How does a small protein hold on to a surface where oily and charged groups sit side by side? This site, on a HIT domain-containing protein from Gammaproteobacteria, mixes aromatic rings with acids, bases and exposed loop backbone. A binder has to cover the nonpolar parts without stranding polar groups that would otherwise be satisfied by water.

The target sequence: MSFQVHPQLVADSIQLGQFELCELLLINDSQYPWFVLVPRRPDIEEIYQLSDTDQKLLWSESASLSSSLVDIFNGDKLNIAAIGNLVPQLHVHHVVRFKHDPCWPAPIWGKLPMVKYEVEQIEALKRKIVQKLPKLTPSA

The starting design, a 68-residue minibinder: GSEDEEKAAKFKKALKAILKSKKAKEYQKLRAEGYLSKDPVERFKKFKKAGDISGKTGKSRADLLKEV

All structures and binding effects described here come from computation, and none is a measurement.

At the outset, the binder's third helix lays Pro40, Val41 and Phe44 against the target, while the following loop runs alongside the target's Lys99 and His100. Each candidate makes changes in the binder and is compared with the current lead, initially the starting design.

## Positions 48 and 61

What happens with arginine in place of Lys48 and lysine in place of Arg61? The candidate ranks lower, and the lead stays. Arg48, in the third helix, keeps the salt bridge to target Asp76 and the packing on Phe98, but trades a hydrogen bond with His100 for one to the backbone of Asn74. Position 61, in the fourth helix, only grazes target Val115 either way. Charge is preserved, so side-chain shape may matter, though these contacts offer no clear cause.

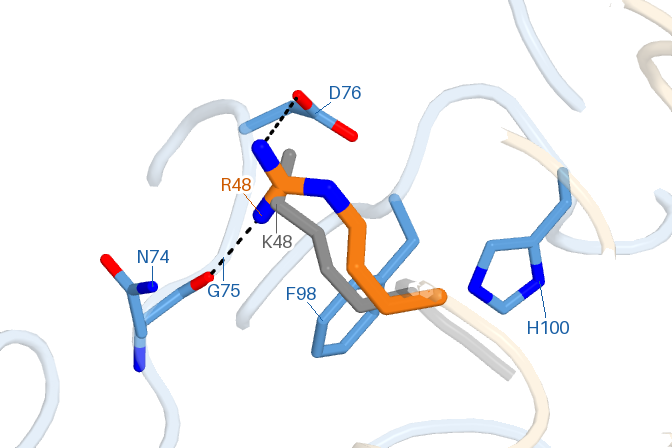
Arginine in place of Lys48 near Asn74, Asp76, Phe98 and His100, with the old side chain gray, the new one orange and target residues blue. Only one of the repeated predictions is pictured each time, with dashes for its possible hydrogen bonds; the text counts only contacts that most of the models share.

## Positions 43 and 45

What about glycine in place of both Arg43 and Lys45? Predicted binding is greatly reduced, and no reliable complex emerges. In the lead, Arg43 only brushes target Ser30 and Gln121, and Lys45 brushes Ile72. With so little contact at stake, a likelier explanation is that flexible glycines destabilize the third helix.

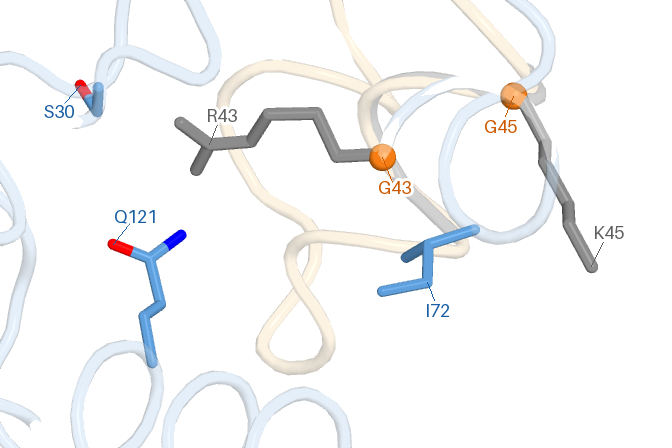
Glycine in place of Arg43 and Lys45, with target Ser30, Ile72 and Gln121.

## Positions 6 and 59

How does the design fare with lysine in place of Glu6 and tyrosine in place of Lys59? It ranks higher and becomes the current lead. Position 6, in the first helix, has no lasting contact before or after. Loop residue 59 keeps its backbone pairing with target His100 and extends it to Asp101, although the binder's Phe47 loses its hydrogen bond to His100. Tyrosine may help position the loop, but the charge reversal at 6 could also contribute.

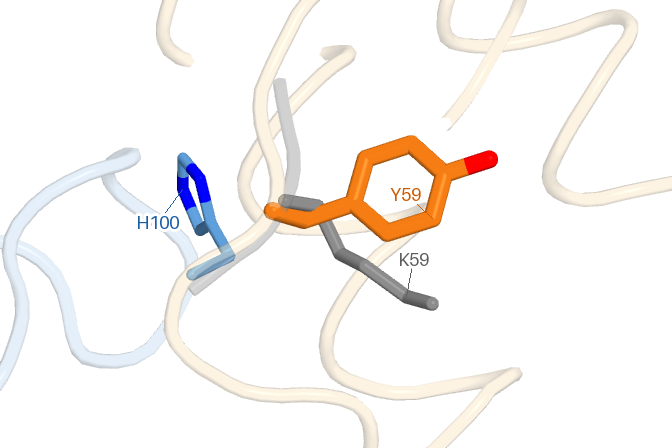
Tyrosine in place of Lys59, beside target His100.

## Positions 40 and 44

Does the third helix accept tyrosine in place of Pro40 and methionine in place of Phe44? The calculation strongly disfavors the pair and cannot place the binder with confidence. Pro40 normally fits against target Tyr117, Gln121 and Leu125, while Phe44 lies among Gln31, Tyr32, Pro33, Phe73 and Phe98. Tyrosine may crowd the first spot, and flexible methionine may fill the second less well than a flat ring.

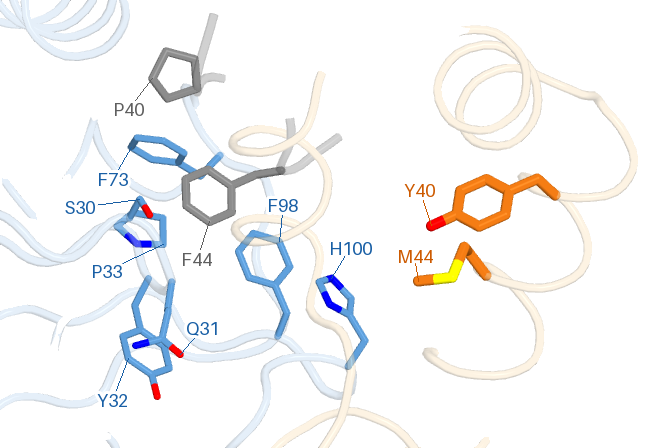
Methionine in place of Phe44 and tyrosine in place of Pro40, overlaid on the lead's pose near target Tyr32, Pro33, Phe73 and Phe98.

## Positions 40 and 43

Suppose we put tryptophan in place of both Pro40 and Arg43? This candidate ranks far lower, with no dependable binding geometry. It gives up the compact proline at the start of the helix, along with the hydrogen bond that Arg43 makes to target Ser30 in the current lead. The large rings plausibly keep the helix from seating.

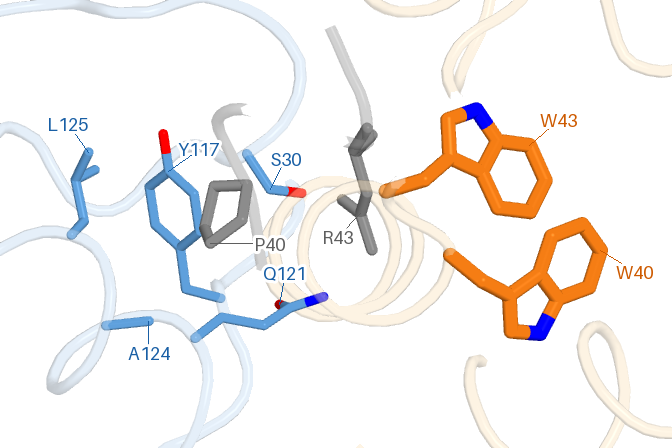
Tryptophan in place of Pro40 and Arg43, overlaid on the lead's pose near target Ser30, Tyr117, Gln121 and Leu125.

## Positions 59 and 61

What follows from lysine in place of Tyr59 and tyrosine in place of Arg61? Predicted binding falls sharply. Tyr61 packs on target Val115, but residue 59 loses its backbone pairing with His100 and Asp101 and merely grazes Pro102. The binder's Gly51, Lys56 and Gly58 now bond to His100, suggesting a shifted loop. Lys59 paired with His100 in the starting design, so lysine alone is an incomplete explanation.

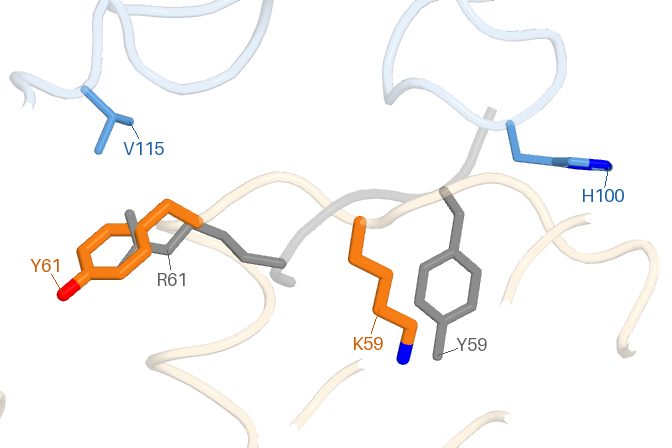
Lysine in place of Tyr59 and tyrosine in place of Arg61, with target His100 and Val115.

## Positions 43 and 44

Where does aspartate in place of Arg43, with methionine in place of Phe44, leave us? It ranks far below the lead, and the binder's placement is uncertain. Aspartate reverses the charge beside target Ser30 and is a poor helix former. Methionine again removes the ring from the target's aromatic cluster, a suggestive repetition, though either change could be responsible.

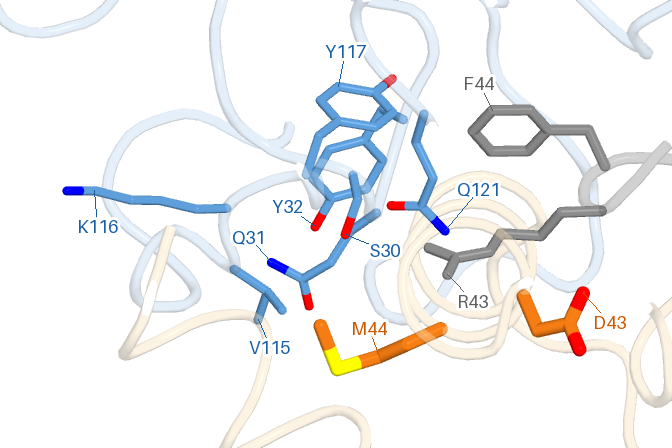
Methionine in place of Phe44 and aspartate in place of Arg43, overlaid on the lead's pose near target Ser30, Gln31, Tyr32 and Tyr117.

## Positions 43 and 61

And leucine in place of Arg43, with isoleucine in place of Arg61? The pair is heavily disfavored by the calculation, which finds no convincing pose. The arginines had offered a hydrogen bond to target Ser30 and a light touch on Val115. Those modest contacts hardly explain the drop, but branched, oily side chains may suit these peripheral positions poorly.

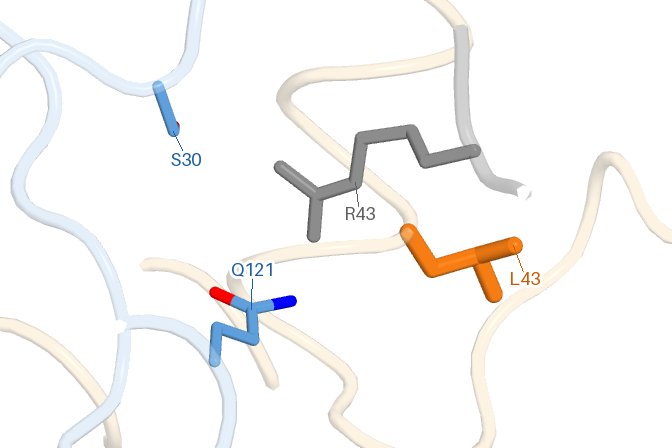
Leucine in place of Arg43, overlaid on the lead's pose near target Ser30 and Gln121.

## Positions 44 and 59

What comes of tyrosine in place of Phe44 and phenylalanine in place of Tyr59, which adds one hydroxyl and removes another? Predicted binding is reduced. Tyr44 retains most of the ring's packing and gains hydrogen bonds to target Tyr117 and the Ser30 backbone, while the binder's Arg43 lets go of Ser30. Phe59 pairs with target His100 but no longer Asp101. New hydrogen bonds need not pay off, since a hydroxyl must shed water to make them.

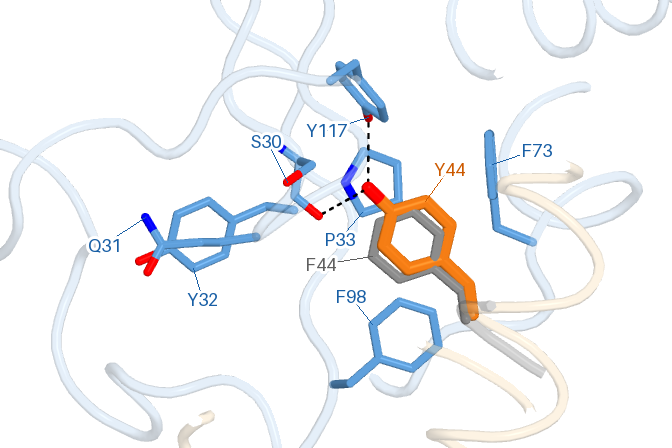
Tyrosine in place of Phe44, among target Ser30, Tyr32, Pro33, Phe73, Phe98 and Tyr117.

## Positions 39 and 48

How about tyrosine in place of Asp39 and arginine in place of Lys48? The candidate ranks much lower and yields no trustworthy complex. Asp39 scarcely reaches target Ala124, but it sits just before the third helix, where aspartate often caps the exposed backbone. Losing such a cap could matter, as could a bulkier group at 48, beside target Asp76 and Phe98.

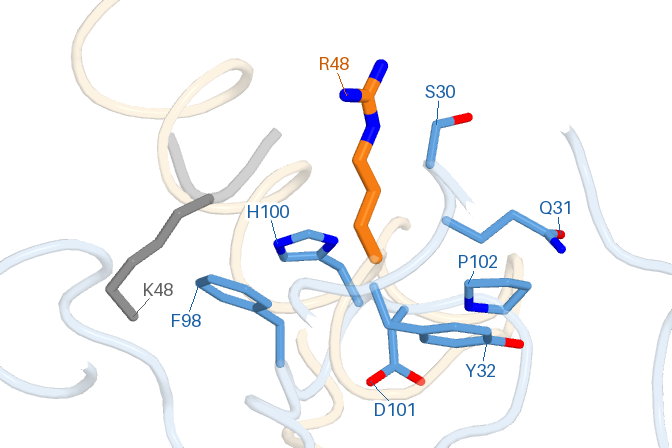
Arginine in place of Lys48, overlaid on the lead's pose near target Phe98, His100 and Asp101.

## Positions 57 and 59

How does the loop respond to glycine in place of Thr57 and phenylalanine in place of Tyr59? Predicted binding is much reduced. Packing from position 57 onto target Lys99 disappears, and residue 59 loses its backbone bonds to His100 and Asp101. The binder's Gly58 switches partners from Lys99 to His100. Added flexibility may let the loop slip out of register.

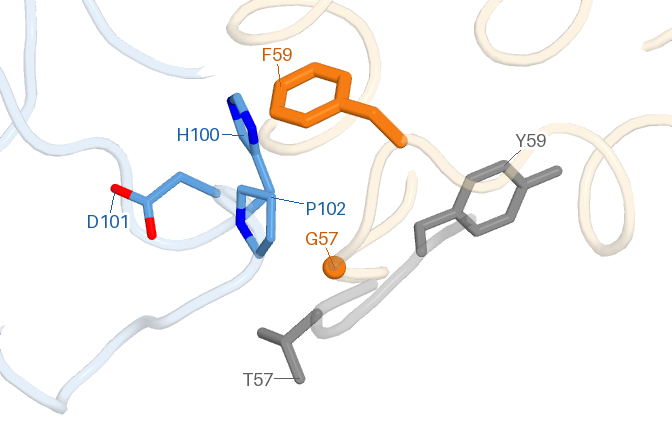
Phenylalanine in place of Tyr59 and glycine in place of Thr57, with the earlier binder overlaid on the new pose near target His100, Asp101 and Pro102.

## Positions 43 and 52

What do alanine in place of Arg43 and glutamate in place of Asp52 bring? The calculation favors them, and this candidate becomes the current lead. Ala43 gives up the bond to target Ser30, and neither changed residue makes steady contact, though the binder's Lys48 gains a bond to the backbone of target Asn74. Alanine and glutamate are both good helix formers, so a steadier third helix is a reasonable inference. Arg43 is evidently dispensable, and its earlier replacements may have suffered from their own chemistry or their accompanying changes.

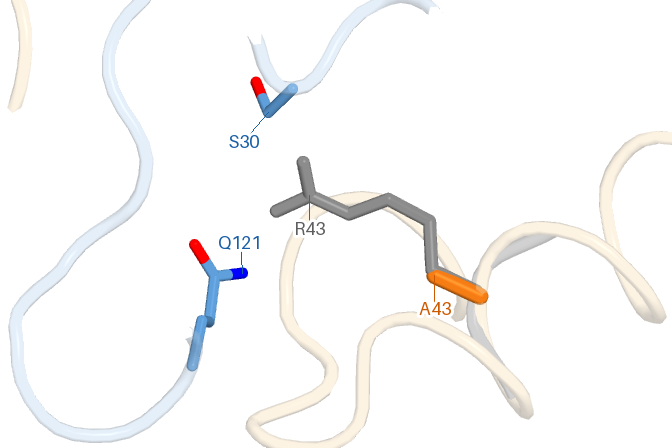
Alanine in place of Arg43, near target Ser30 and Gln121.

## Positions 47 and 60

What is the effect of leucine in place of Phe47 and threonine in place of Ser60? Predicted binding is improved, and both changes carry forward into a new lead. Leu47, in the third helix, still packs on target His100. In the loop, Thr60 packs on target Pro102, which serine hardly reached. Threonine's extra methyl suits that nonpolar ring and may contribute, even as the binder's Lys48 and Tyr59 lose their respective bonds to His100 and Asp101.

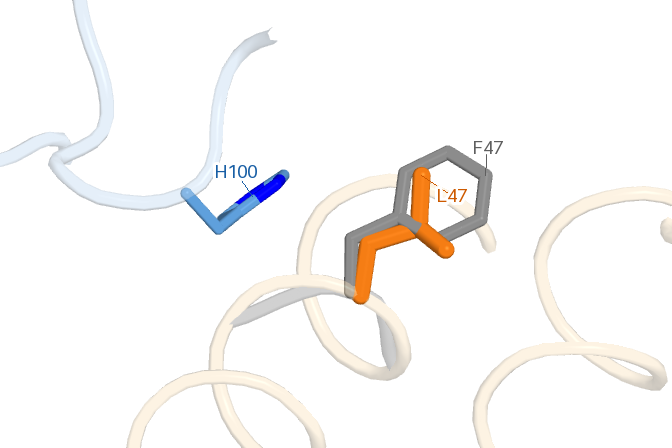
Leucine in place of Phe47, against target His100.

## Positions 40 and 48

Now, what about phenylalanine in place of Pro40 and arginine in place of Lys48? The ranking drops steeply, and the calculation settles on no clear pose. In the lead, Pro40 nestles against target Tyr117, Gln121 and Leu125, and Lys48 bonds to the Asn74 backbone while resting on Phe98. Another large ring at 40 suggests crowding, but arginine at 48 has also appeared only in lower-ranking candidates.

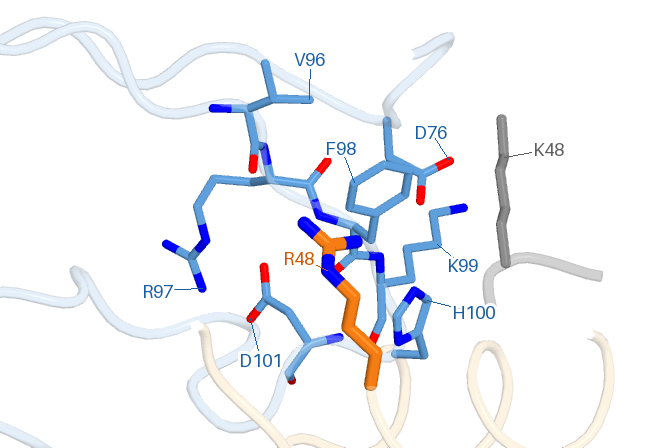
Arginine in place of Lys48, overlaid on the lead's pose near target Asp76, Phe98 and His100.

## Positions 57 and 61

What do we get from serine in place of Thr57 and leucine in place of Arg61? This candidate ranks far lower. Serine only skims target Lys99 and nearby residues, and Leu61 loses the packing on Val115 that arginine makes in the current lead. The binder's Thr60 also comes off target Pro102, although Lys48 regains its salt bridge to Asp76. The shorter side chains probably leave the loop less well supported.

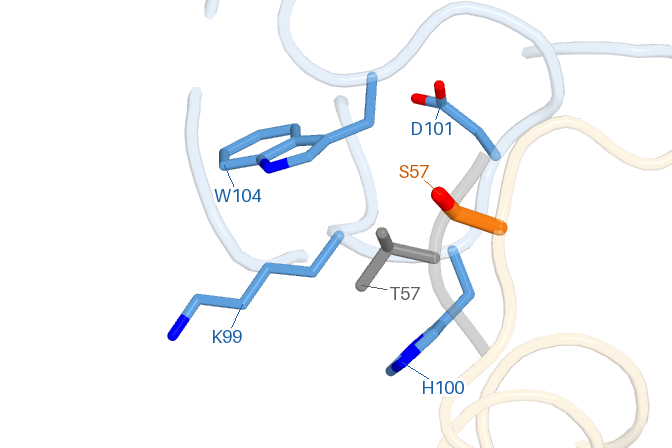
Serine in place of Thr57, near target Lys99, His100, Asp101 and Trp104.

## Positions 48 and 61 again

How do leucine in place of Lys48 and tyrosine in place of Arg61 compare? They are strongly disfavored by the calculation, and no credible pose results. Lysine combines a carbon chain that lies on target Phe98 with an amine that can reach the Asn74 backbone. Leucine offers only the nonpolar part, which may be insufficient, while the ring at 61 changes what is presented to target Val115.

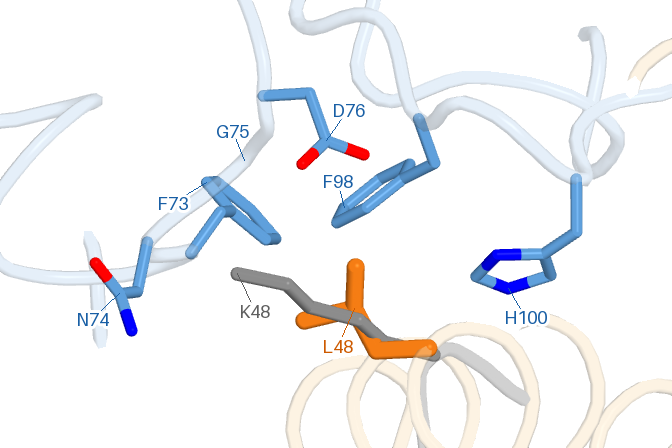
Leucine in place of Lys48, near target Asn74, Asp76, Phe98 and His100.

## Positions 44 and 58

What happens with leucine in place of Phe44 and methionine in place of Gly58? Predicted binding drops a long way. Leu44 still touches target Pro33, Phe73 and Phe98, but leaves Gln31 and Tyr32 uncovered. Met58 pairs with the backbone of target His100 instead of Lys99, displacing the binder's Tyr59, and Leu47 and Thr57 lose their packing. The loop may need a backbone shape that comes easily only to glycine.

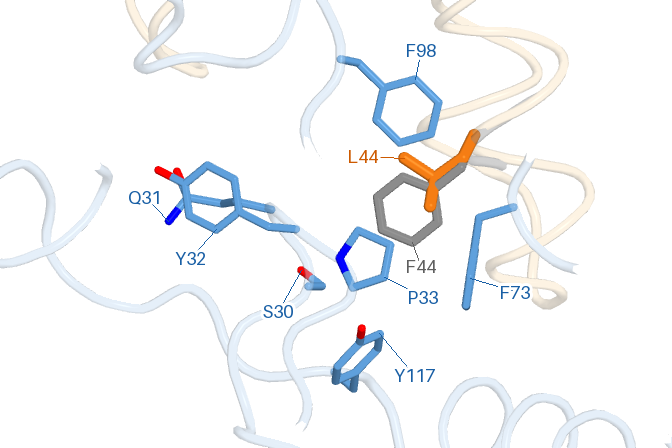
Leucine in place of Phe44, among target Gln31, Tyr32, Pro33, Phe73 and Phe98.

## Positions 38 and 61

And what of alanine in place of Lys38 and methionine in place of Arg61? The candidate ranks far beneath the lead. Ala38, in the loop before the third helix, still packs on target Glu120 but cannot form lysine's salt bridge to Glu118. Met61 keeps the packing on Val115. Both changes remove positive charge, which probably weakens attraction to this acidic edge of the site.

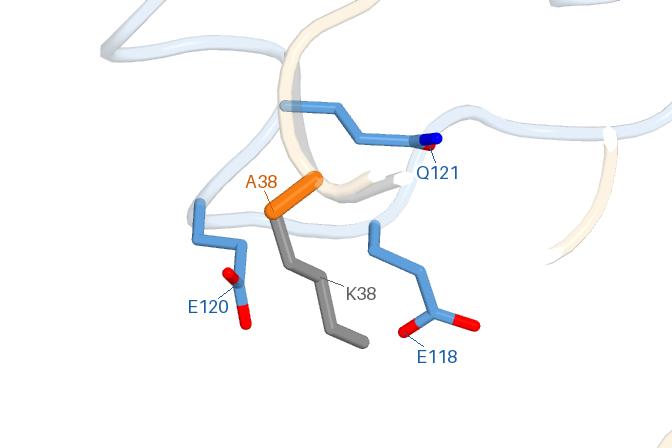
Alanine in place of Lys38, near target Glu118, Glu120 and Gln121.

## What this target wants

The best design overall is the lead that gains Leu47 and Thr60, having inherited Lys6, Ala43, Glu52 and Tyr59. It ranks far above the start, and its interface is predicted with confidence.

Its sequence: GSEDEKKAAKFKKALKAILKSKKAKEYQKLRAEGYLSKDPVEAFKKLKKAGEISGKTGYTRADLLKEV

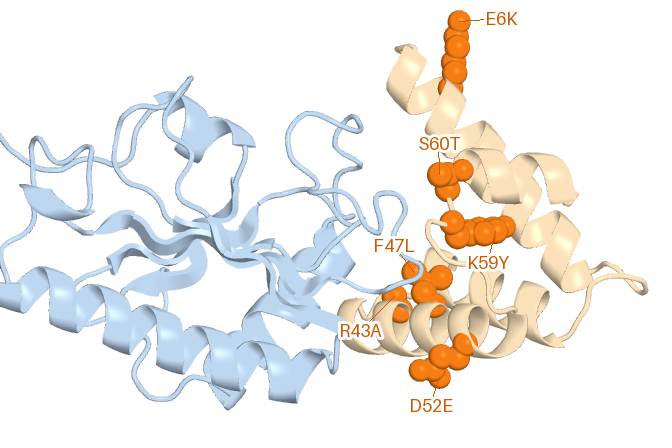
The whole final complex, with the target pale blue, the binder pale orange and side chains that differ from the start as orange spheres.

Because changes come in pairs, preferences at single positions remain inferences. The predictions favor a nonpolar core on the binder's third helix: compact Pro40 against target Tyr117, Gln121 and Leu125, Val41 against Phe73 and Lys128, and the ring of Phe44 among Tyr32, Pro33, Phe73 and Phe98. Leucine suffices at 47 to cover target His100, and small, helix-friendly alanine suits 43.

In the loop, they favor Gly58 and Tyr59 pairing backbone to backbone with target Lys99 and His100, flanked by threonines at 57 and 60 that pack on Lys99 and Pro102. Around the edges they favor long, positive side chains on the binder: Lys12 and Lys38 for target Glu118, Lys48 for Asn74 and Phe98, and Arg61 for Val115.

The calculation disfavors candidates with large rings at 40, glycines at 43 and 45, a shifted loop, or any tested replacement of the binder's Phe44, Lys48 or Arg61.